Mutating a minibinder against MepS

The target is the murein DD-endopeptidase MepS/murein LD-carboxypeptidase of Gammaproteobacteria.

Target sequence: MQWVVKHHHWQASQDEFENLVRNVDVKSRIMDQYADWKGVRYRLGGSTKKGIDCSGFVQRTFREQFGLELPRSTYEQQEMGKSVSRSNLRTGDLVLFRAGSTGRHVGIYIGNNQFVHASTSSGVIISSMNEPYWKKRYNEARRVLSRS

Starting binder sequence: QEKKKEEREERREKMLKSIRKLLRSVEKLVEAAEKGGDKDEAVKEMAANMSNNAKQLLKIVDHSDDTFSIEEIALMIKKLMELLEFVEEIIESQ

Structure prediction before any mutation:
Amino acid sequence: MQWVVKHHHWQASQDEFENLVRNVDVKSRIMDQYADWKGVRYRLGGSTKKGIDCSGFVQRTFREQFGLELPRSTYEQQEMGKSVSRSNLRTGDLVLFRAGSTGRHVGIYIGNNQFVHASTSSGVIISSMNEPYWKKRYNEARRVLSRS
Amino acid sequence: QEKKKEEREERREKMLKSIRKLLRSVEKLVEAAEKGGDKDEAVKEMAANMSNNAKQLLKIVDHSDDTFSIEEIALMIKKLMELLEFVEEIIESQ
Repeated sequence: MQWVVKHHHWQASQDEFENLVRNVDVKSRIMDQYADWKGVRYRLGGSTKKGIDCSGFVQRTFREQFGLELPRSTYEQQEMGKSVSRSNLRTGDLVLFRAGSTGRHVGIYIGNNQFVHASTSSGVIISSMNEPYWKKRYNEARRVLSRS
Repeated sequence: QEKKKEEREERREKMLKSIRKLLRSVEKLVEAAEKGGDKDEAVKEMAANMSNNAKQLLKIVDHSDDTFSIEEIALMIKKLMELLEFVEEIIESQ
């Protein structure tokens, strides 16, 4: 096999490996945030351990774990980054649902159809996108993390 | 529940052992690449990337608890072995 062809195959495989490493690193950081915040009750407009809402949890997670400042409201967050199809979801993507008092609810995808969010009924938890309630209400996804 | 925990830890230790073996193979690869001289600079870079890849994977598995998917880690090990094979073939063909 010619050197140029081998080098192209190497580069593609190295890129795949780097993507796998980044996906695991992103999930690890989100899970660290979850461990710190799990069970914190929901409070509309809240941003502290005394109570936090869905977009507040997303904002704090991205600021604290990734150094990325996202807007405060779910309405603004759904405009960030680029649109991602359900089939192309990656760990760290924002998943948006038609739910909650404002009509919009946001969480953070962590793979295997699971997401971390501040639930109105349960506080900060992991939920499944395959549960009927969330499946019926799924709206869109936004990718706010870049490779760089 | 406790059986699942023991099986997971046993599998994690087996993965760590495999990754450490891979790291030793990569170190030999780096030594071989250094003997190639200037005309093998791309090979030296590949070997250095392999060393970094193996160290990153070791950190992930060593630092992991119940939050990492074993399947994802197994896929990373498989990809690292494929990359190692490519570089070994290139070095042997020179």

All structures and binding outcomes here are computed predictions, not measurements.

1. The mutant combining M46L, Q56A and L83N is a poorer predicted binder than the starting design, which remains the reference. In the reference, binder Met46 rests against target His7 and Trp10, Leu83 against target Trp10, Ser13 and Gln14, and Gln56 only grazes the target. The mutant cannot be placed reliably. Polar asparagine may cover Trp10 poorly, but the three effects cannot be separated.

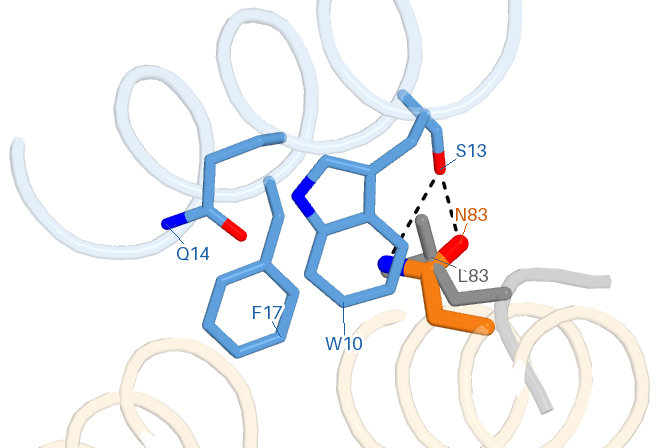
L83N beside target Trp10, Ser13, Gln14 and Phe17, with the old side chain gray, the new one orange and target residues blue. The close-ups each come from a single predicted structure, whose polar contacts are dashed; a bond that most other predictions lack is treated as absent in the text.

2. With N49R, T67F and L83F, the predicted effect is positive, and this mutant becomes the reference. Where Asn49 touched only target Trp10, arginine adds salt bridges to target Asp15 and Glu18. Binder position 83 exchanges target Trp10 for Phe17, while loop position 67 loses its hold on target Lys27 and Met31. Charge pairing and aromatic packing are both plausible contributors.

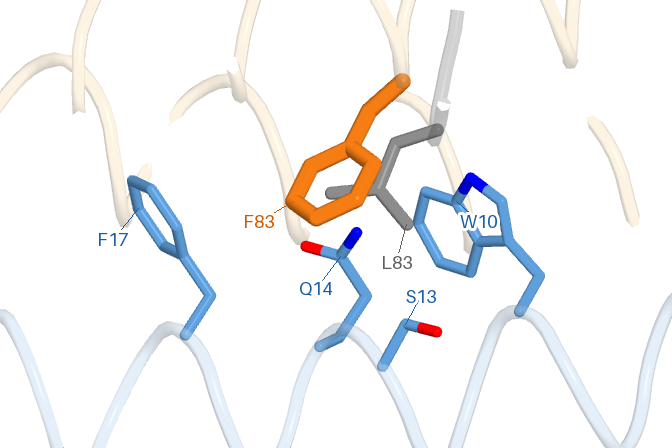
L83F with target Trp10, Ser13, Gln14 and Phe17.

3. The N53S mutant is expected to be a stronger binder and is the new reference. In the binder's second helix, Asn53 hydrogen-bonded to target Gln14 and Glu18; serine gives up those bonds but still touches target Phe17. Binder Leu57 gains contact with target Val21, so the smaller side chain may let the helices settle together.

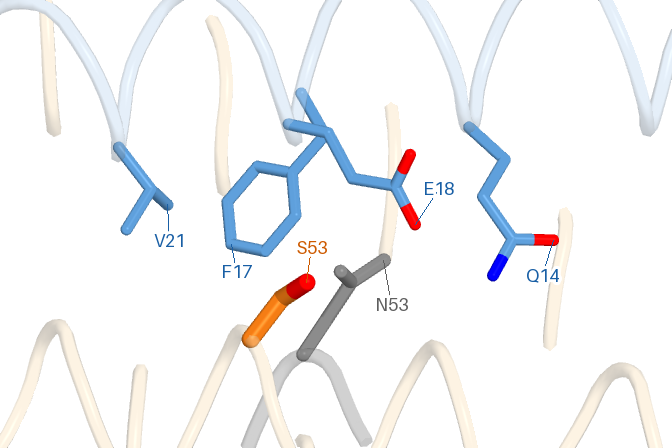
N53S among target Gln14, Phe17, Glu18 and Val21.

4. Pairing L57V with S93Y gives a poorer predicted binder, and the reference is unchanged. Binder Leu57 spans target Phe17, Val21 and Val24, whereas the shorter valine reaches only Val21. Position 93, near the binder's C terminus, has little contact in either form, making lost hydrophobic coverage the likelier cause.

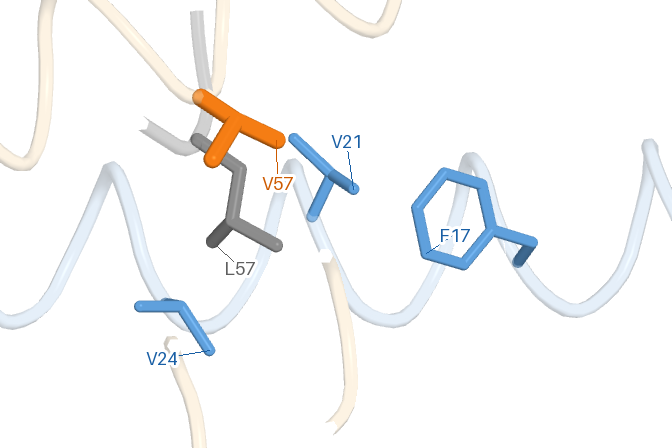
L57V facing target Phe17, Val21 and Val24.

5. R49E and I60L together have a strongly negative predicted effect and are discarded. No dependable binding arrangement emerges. Glutamate replaces the binder arginine that paired with target Asp15 and Glu18, probably turning attraction into repulsion. Reshaping binder Ile60, which lies against target Val24 and Asp25, may also matter.

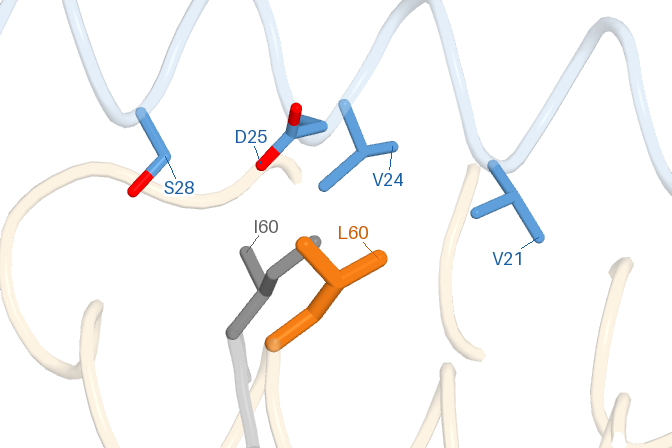
I60L near target Val21, Val24, Asp25 and Ser28.

6. M76L alone is expected to make a weaker binder, so methionine stays. From the binder's third helix, Met76 touches target Leu20 and Val24; leucine keeps these and adds Phe17 and Val21, while binder Phe68 loses target Lys27. The contacts do not readily explain the decline.

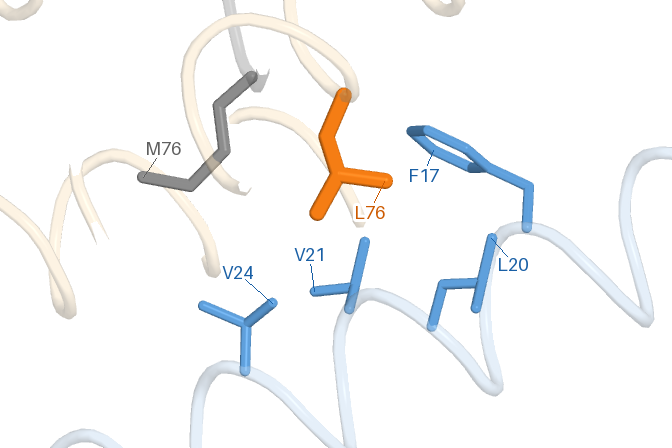
M76L with target Phe17, Leu20, Val21 and Val24, the old binder superimposed on the new pose.

7. The triple mutant M50K, I60K and F83H is a much poorer predicted binder and is dropped. Binder Met50 covered target Trp10, and Ile60 met target Val24 and Asp25, but neither lysine finds a steady partner. The binder shifts, and its His83 touches target Trp10 in place of Ser13, Gln14 and Phe17. Replacing so much hydrophobic surface with polar groups probably undermines the fit.

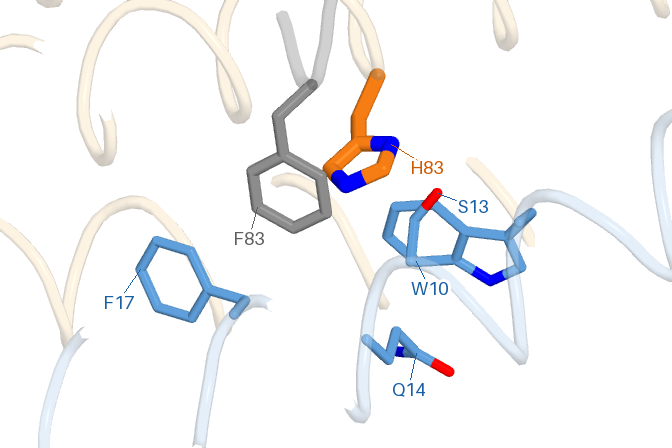
F83H beside target Trp10, Ser13, Gln14 and Phe17.

8. For F83S, the predicted effect is strongly negative, and the reference keeps phenylalanine. Binder Ser83 hydrogen-bonds to target Ser13 and Gln14 but loses the ring's contact with target Phe17. This single mutation suggests that hydrogen bonds cannot replace a large hydrophobic side chain here.

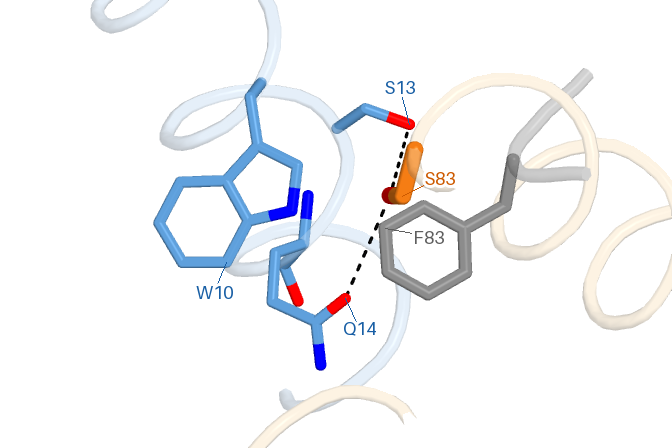
F83S with target Trp10, Ser13 and Gln14, the old binder overlaid on the new pose.

9. A mutant carrying M50L and K79L is expected to be a far weaker binder and is not kept. It has no trustworthy placement on the target. Leucine cannot reproduce binder Lys79's salt bridge with target Glu16, and may fit target Trp10 differently from Met50. Either mutation could be responsible.

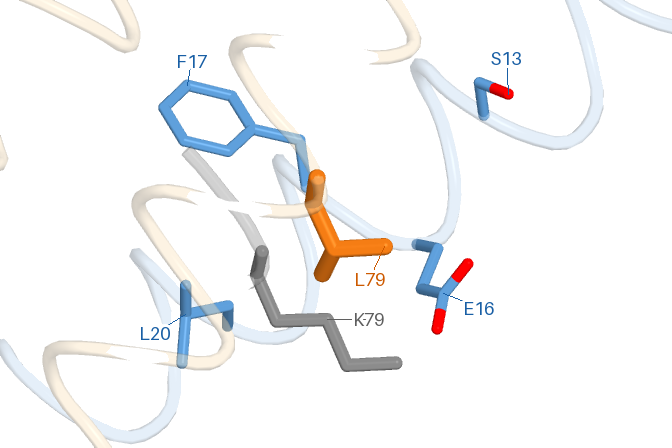
K79L near target Ser13, Glu16, Phe17 and Leu20, the mutant overlaid on the earlier design's pose.

10. M46L with F86K yields a better predicted binder, which takes over as the reference. Binder position 46 moves from target His7 and Trp10 to Trp10 and Phe17, and Lys86 hydrogen-bonds to target Ser13, which phenylalanine merely touched. The binder repositions: Arg49 and Met50 also meet target Phe17, although Arg49 loses its salt bridge to target Asp15. Closer enclosure of Phe17 may explain the gain, but neither mutation can be credited alone.

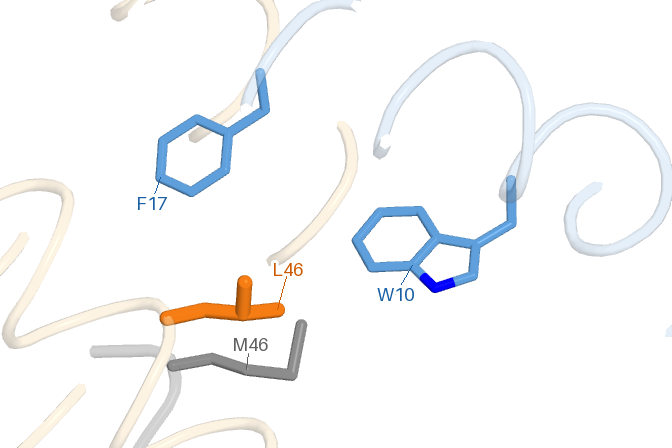
M46L with target Trp10 and Phe17, the old binder superimposed on the new pose.

11. Introduced into this reference, M76L has a large negative predicted effect and is rejected. Binder Met76 now stretches across target Leu20, Asn23, Val24 and Lys27, while leucine reaches only Leu20 and Val24. The binder moves, and its Leu46 and Arg49 leave target Phe17. Since leucine fares worse in both backgrounds, this site seems to prefer a flexible, unbranched chain.

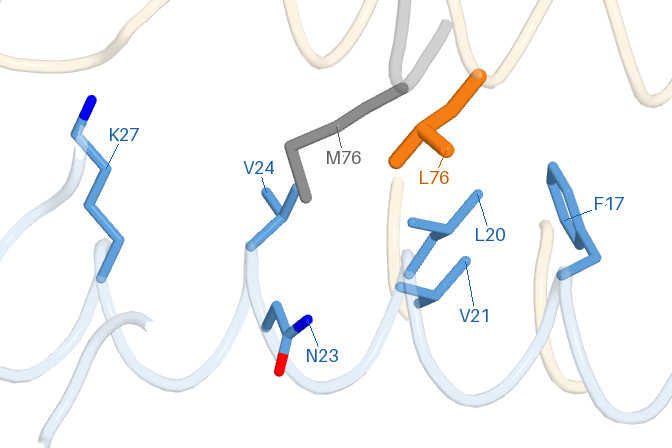
M76L among target Phe17, Leu20, Val21, Asn23, Val24 and Lys27.

12. The combination K59L, I60V and F67Y is a poorer predicted binder, leaving the reference in place. Binder Lys59's hydrogen bond to target Ser28 and salt bridge to Asp32 disappear, and position 60 slides from target Lys27, Ser28 and Met31 to Val24 and Asp25. In the reference, binder Phe67 nestles among target Ile30, Met31, Tyr34, Ile110 and Ile126. Tyrosine keeps only Met31 of these and hydrogen-bonds to target Asp32, perhaps because its hydroxyl suits that hydrophobic site poorly.

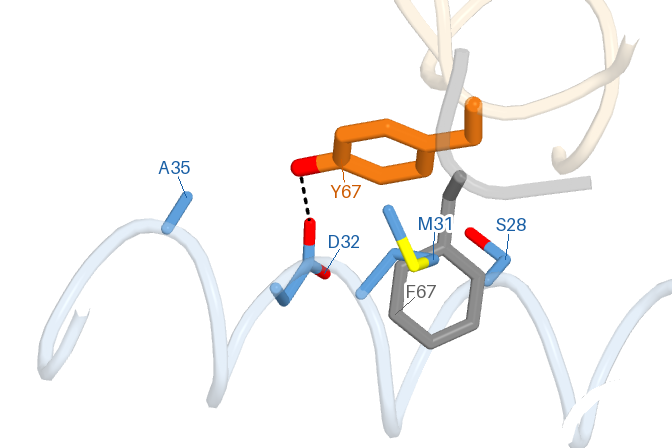
F67Y with target Ser28, Met31, Asp32 and Ala35, the old binder overlaid on the new pose.

13. With Q56F and V87L, the design is expected to be a much weaker binder, and neither mutation is retained. Binder Gln56 lies along target Val24, Asp25 and Ser28 and hydrogen-bonds to Asp25; phenylalanine touches Val21 and Asp25 but cannot make that bond. Binder position 87 contacts target Trp10 either way. The binder shifts and its Lys59 loses target Ser28, Met31 and Asp32, so added bulk may disrupt this polar network.

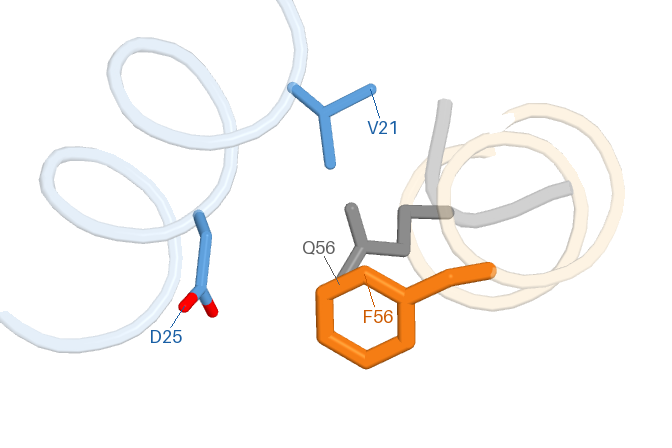
Q56F beside target Val21 and Asp25, the old binder superimposed on the new pose.

14. M50S leaves predicted binding essentially unchanged, so the reference stands. Binder Met50 rests on target Phe17, whereas serine hydrogen-bonds to target Trp10 and Gln14 as the binder repositions. The new polar contacts may roughly offset the lost packing.

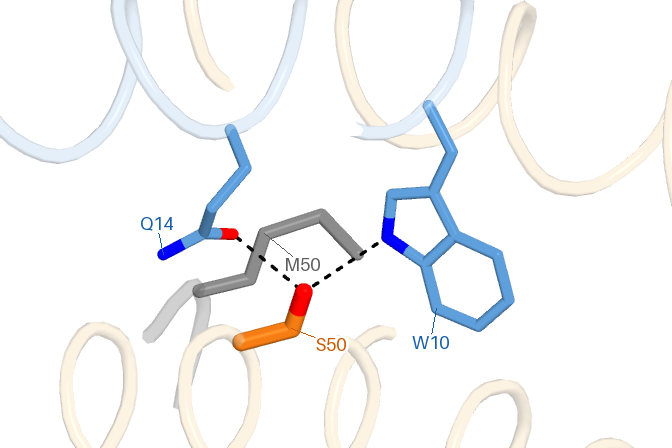
M50S with target Trp10 and Gln14, the old binder overlaid on the new pose.

15. The predicted effect of D62A, F68L and L75P is sharply negative, and the mutant is set aside. No credible complex is obtained. Binder Asp62 and Leu75 have no stable target partners, but proline could distort the third helix. Leucine also removes the binder's Phe68 ring from target Lys27, Met31 and Ile110, so the loss could arise from folding, packing or both.

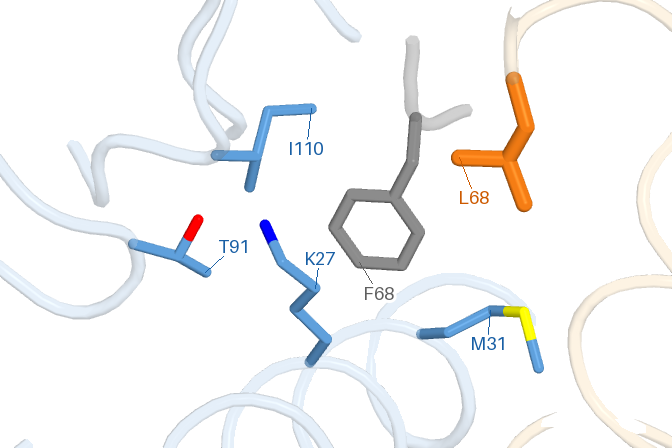
F68L near target Lys27, Met31, Thr91 and Ile110, the mutant superimposed on the earlier design's pose.

The best design is mutant 10, which carries M46L, N49R, N53S, T67F, L83F and F86K. It is a far better predicted binder than the starting design, and its interface is modelled with confidence.

Final binder sequence: QEKKKEEREERREKMLKSIRKLLRSVEKLVEAAEKGGDKDEAVKELAARMSNSAKQLLKIVDHSDDFFSIEEIALMIKKLMEFLEKVEEIIESQ

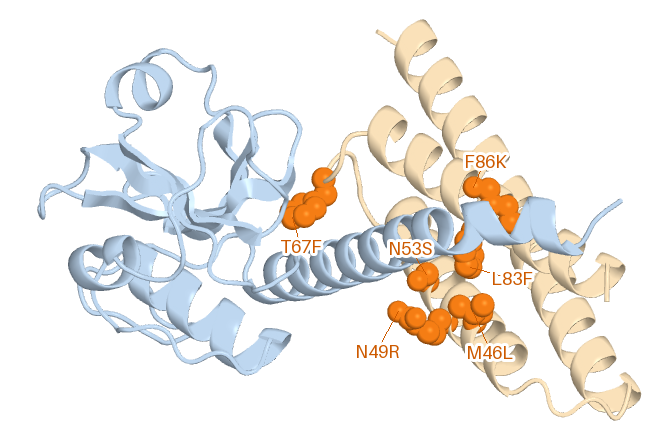
The final complex, with the target pale blue, the binder pale orange and side chains that differ from the start as orange spheres.

Against this target, the predictions favor hydrophobic coverage along the helical face running from Trp10 to Met31. Binder Leu46, Leu80, Phe83, Val87 and Ile90 gather around target Trp10 and Phe17, while Leu57, Ile60 and Met76 cover the stretch from target Leu20 to Met31. Single mutations support a large hydrophobic residue at binder position 83, methionine over leucine at 76 and serine over asparagine at 53; position 50 tolerates serine as well as methionine. In the binder's loop, Phe67 and Phe68 extend the interface onto target Ile110 and its neighbours.

The favored polar residues complement the target's charges: binder Arg49 pairs with target Glu18, Gln56 with Asp25, Lys59 with Asp32 and Glu72 with Lys27, while binder Lys86 hydrogen-bonds to target Ser13. The predictions argue most directly against serine at binder position 83 and leucine at 76. With less certainty, because these mutations came in combinations, they also discourage an acid at 49, an aromatic ring at 56, shortening 57, removing the charge at 59, replacing Ile60 or either loop phenylalanine, and proline within the third helix.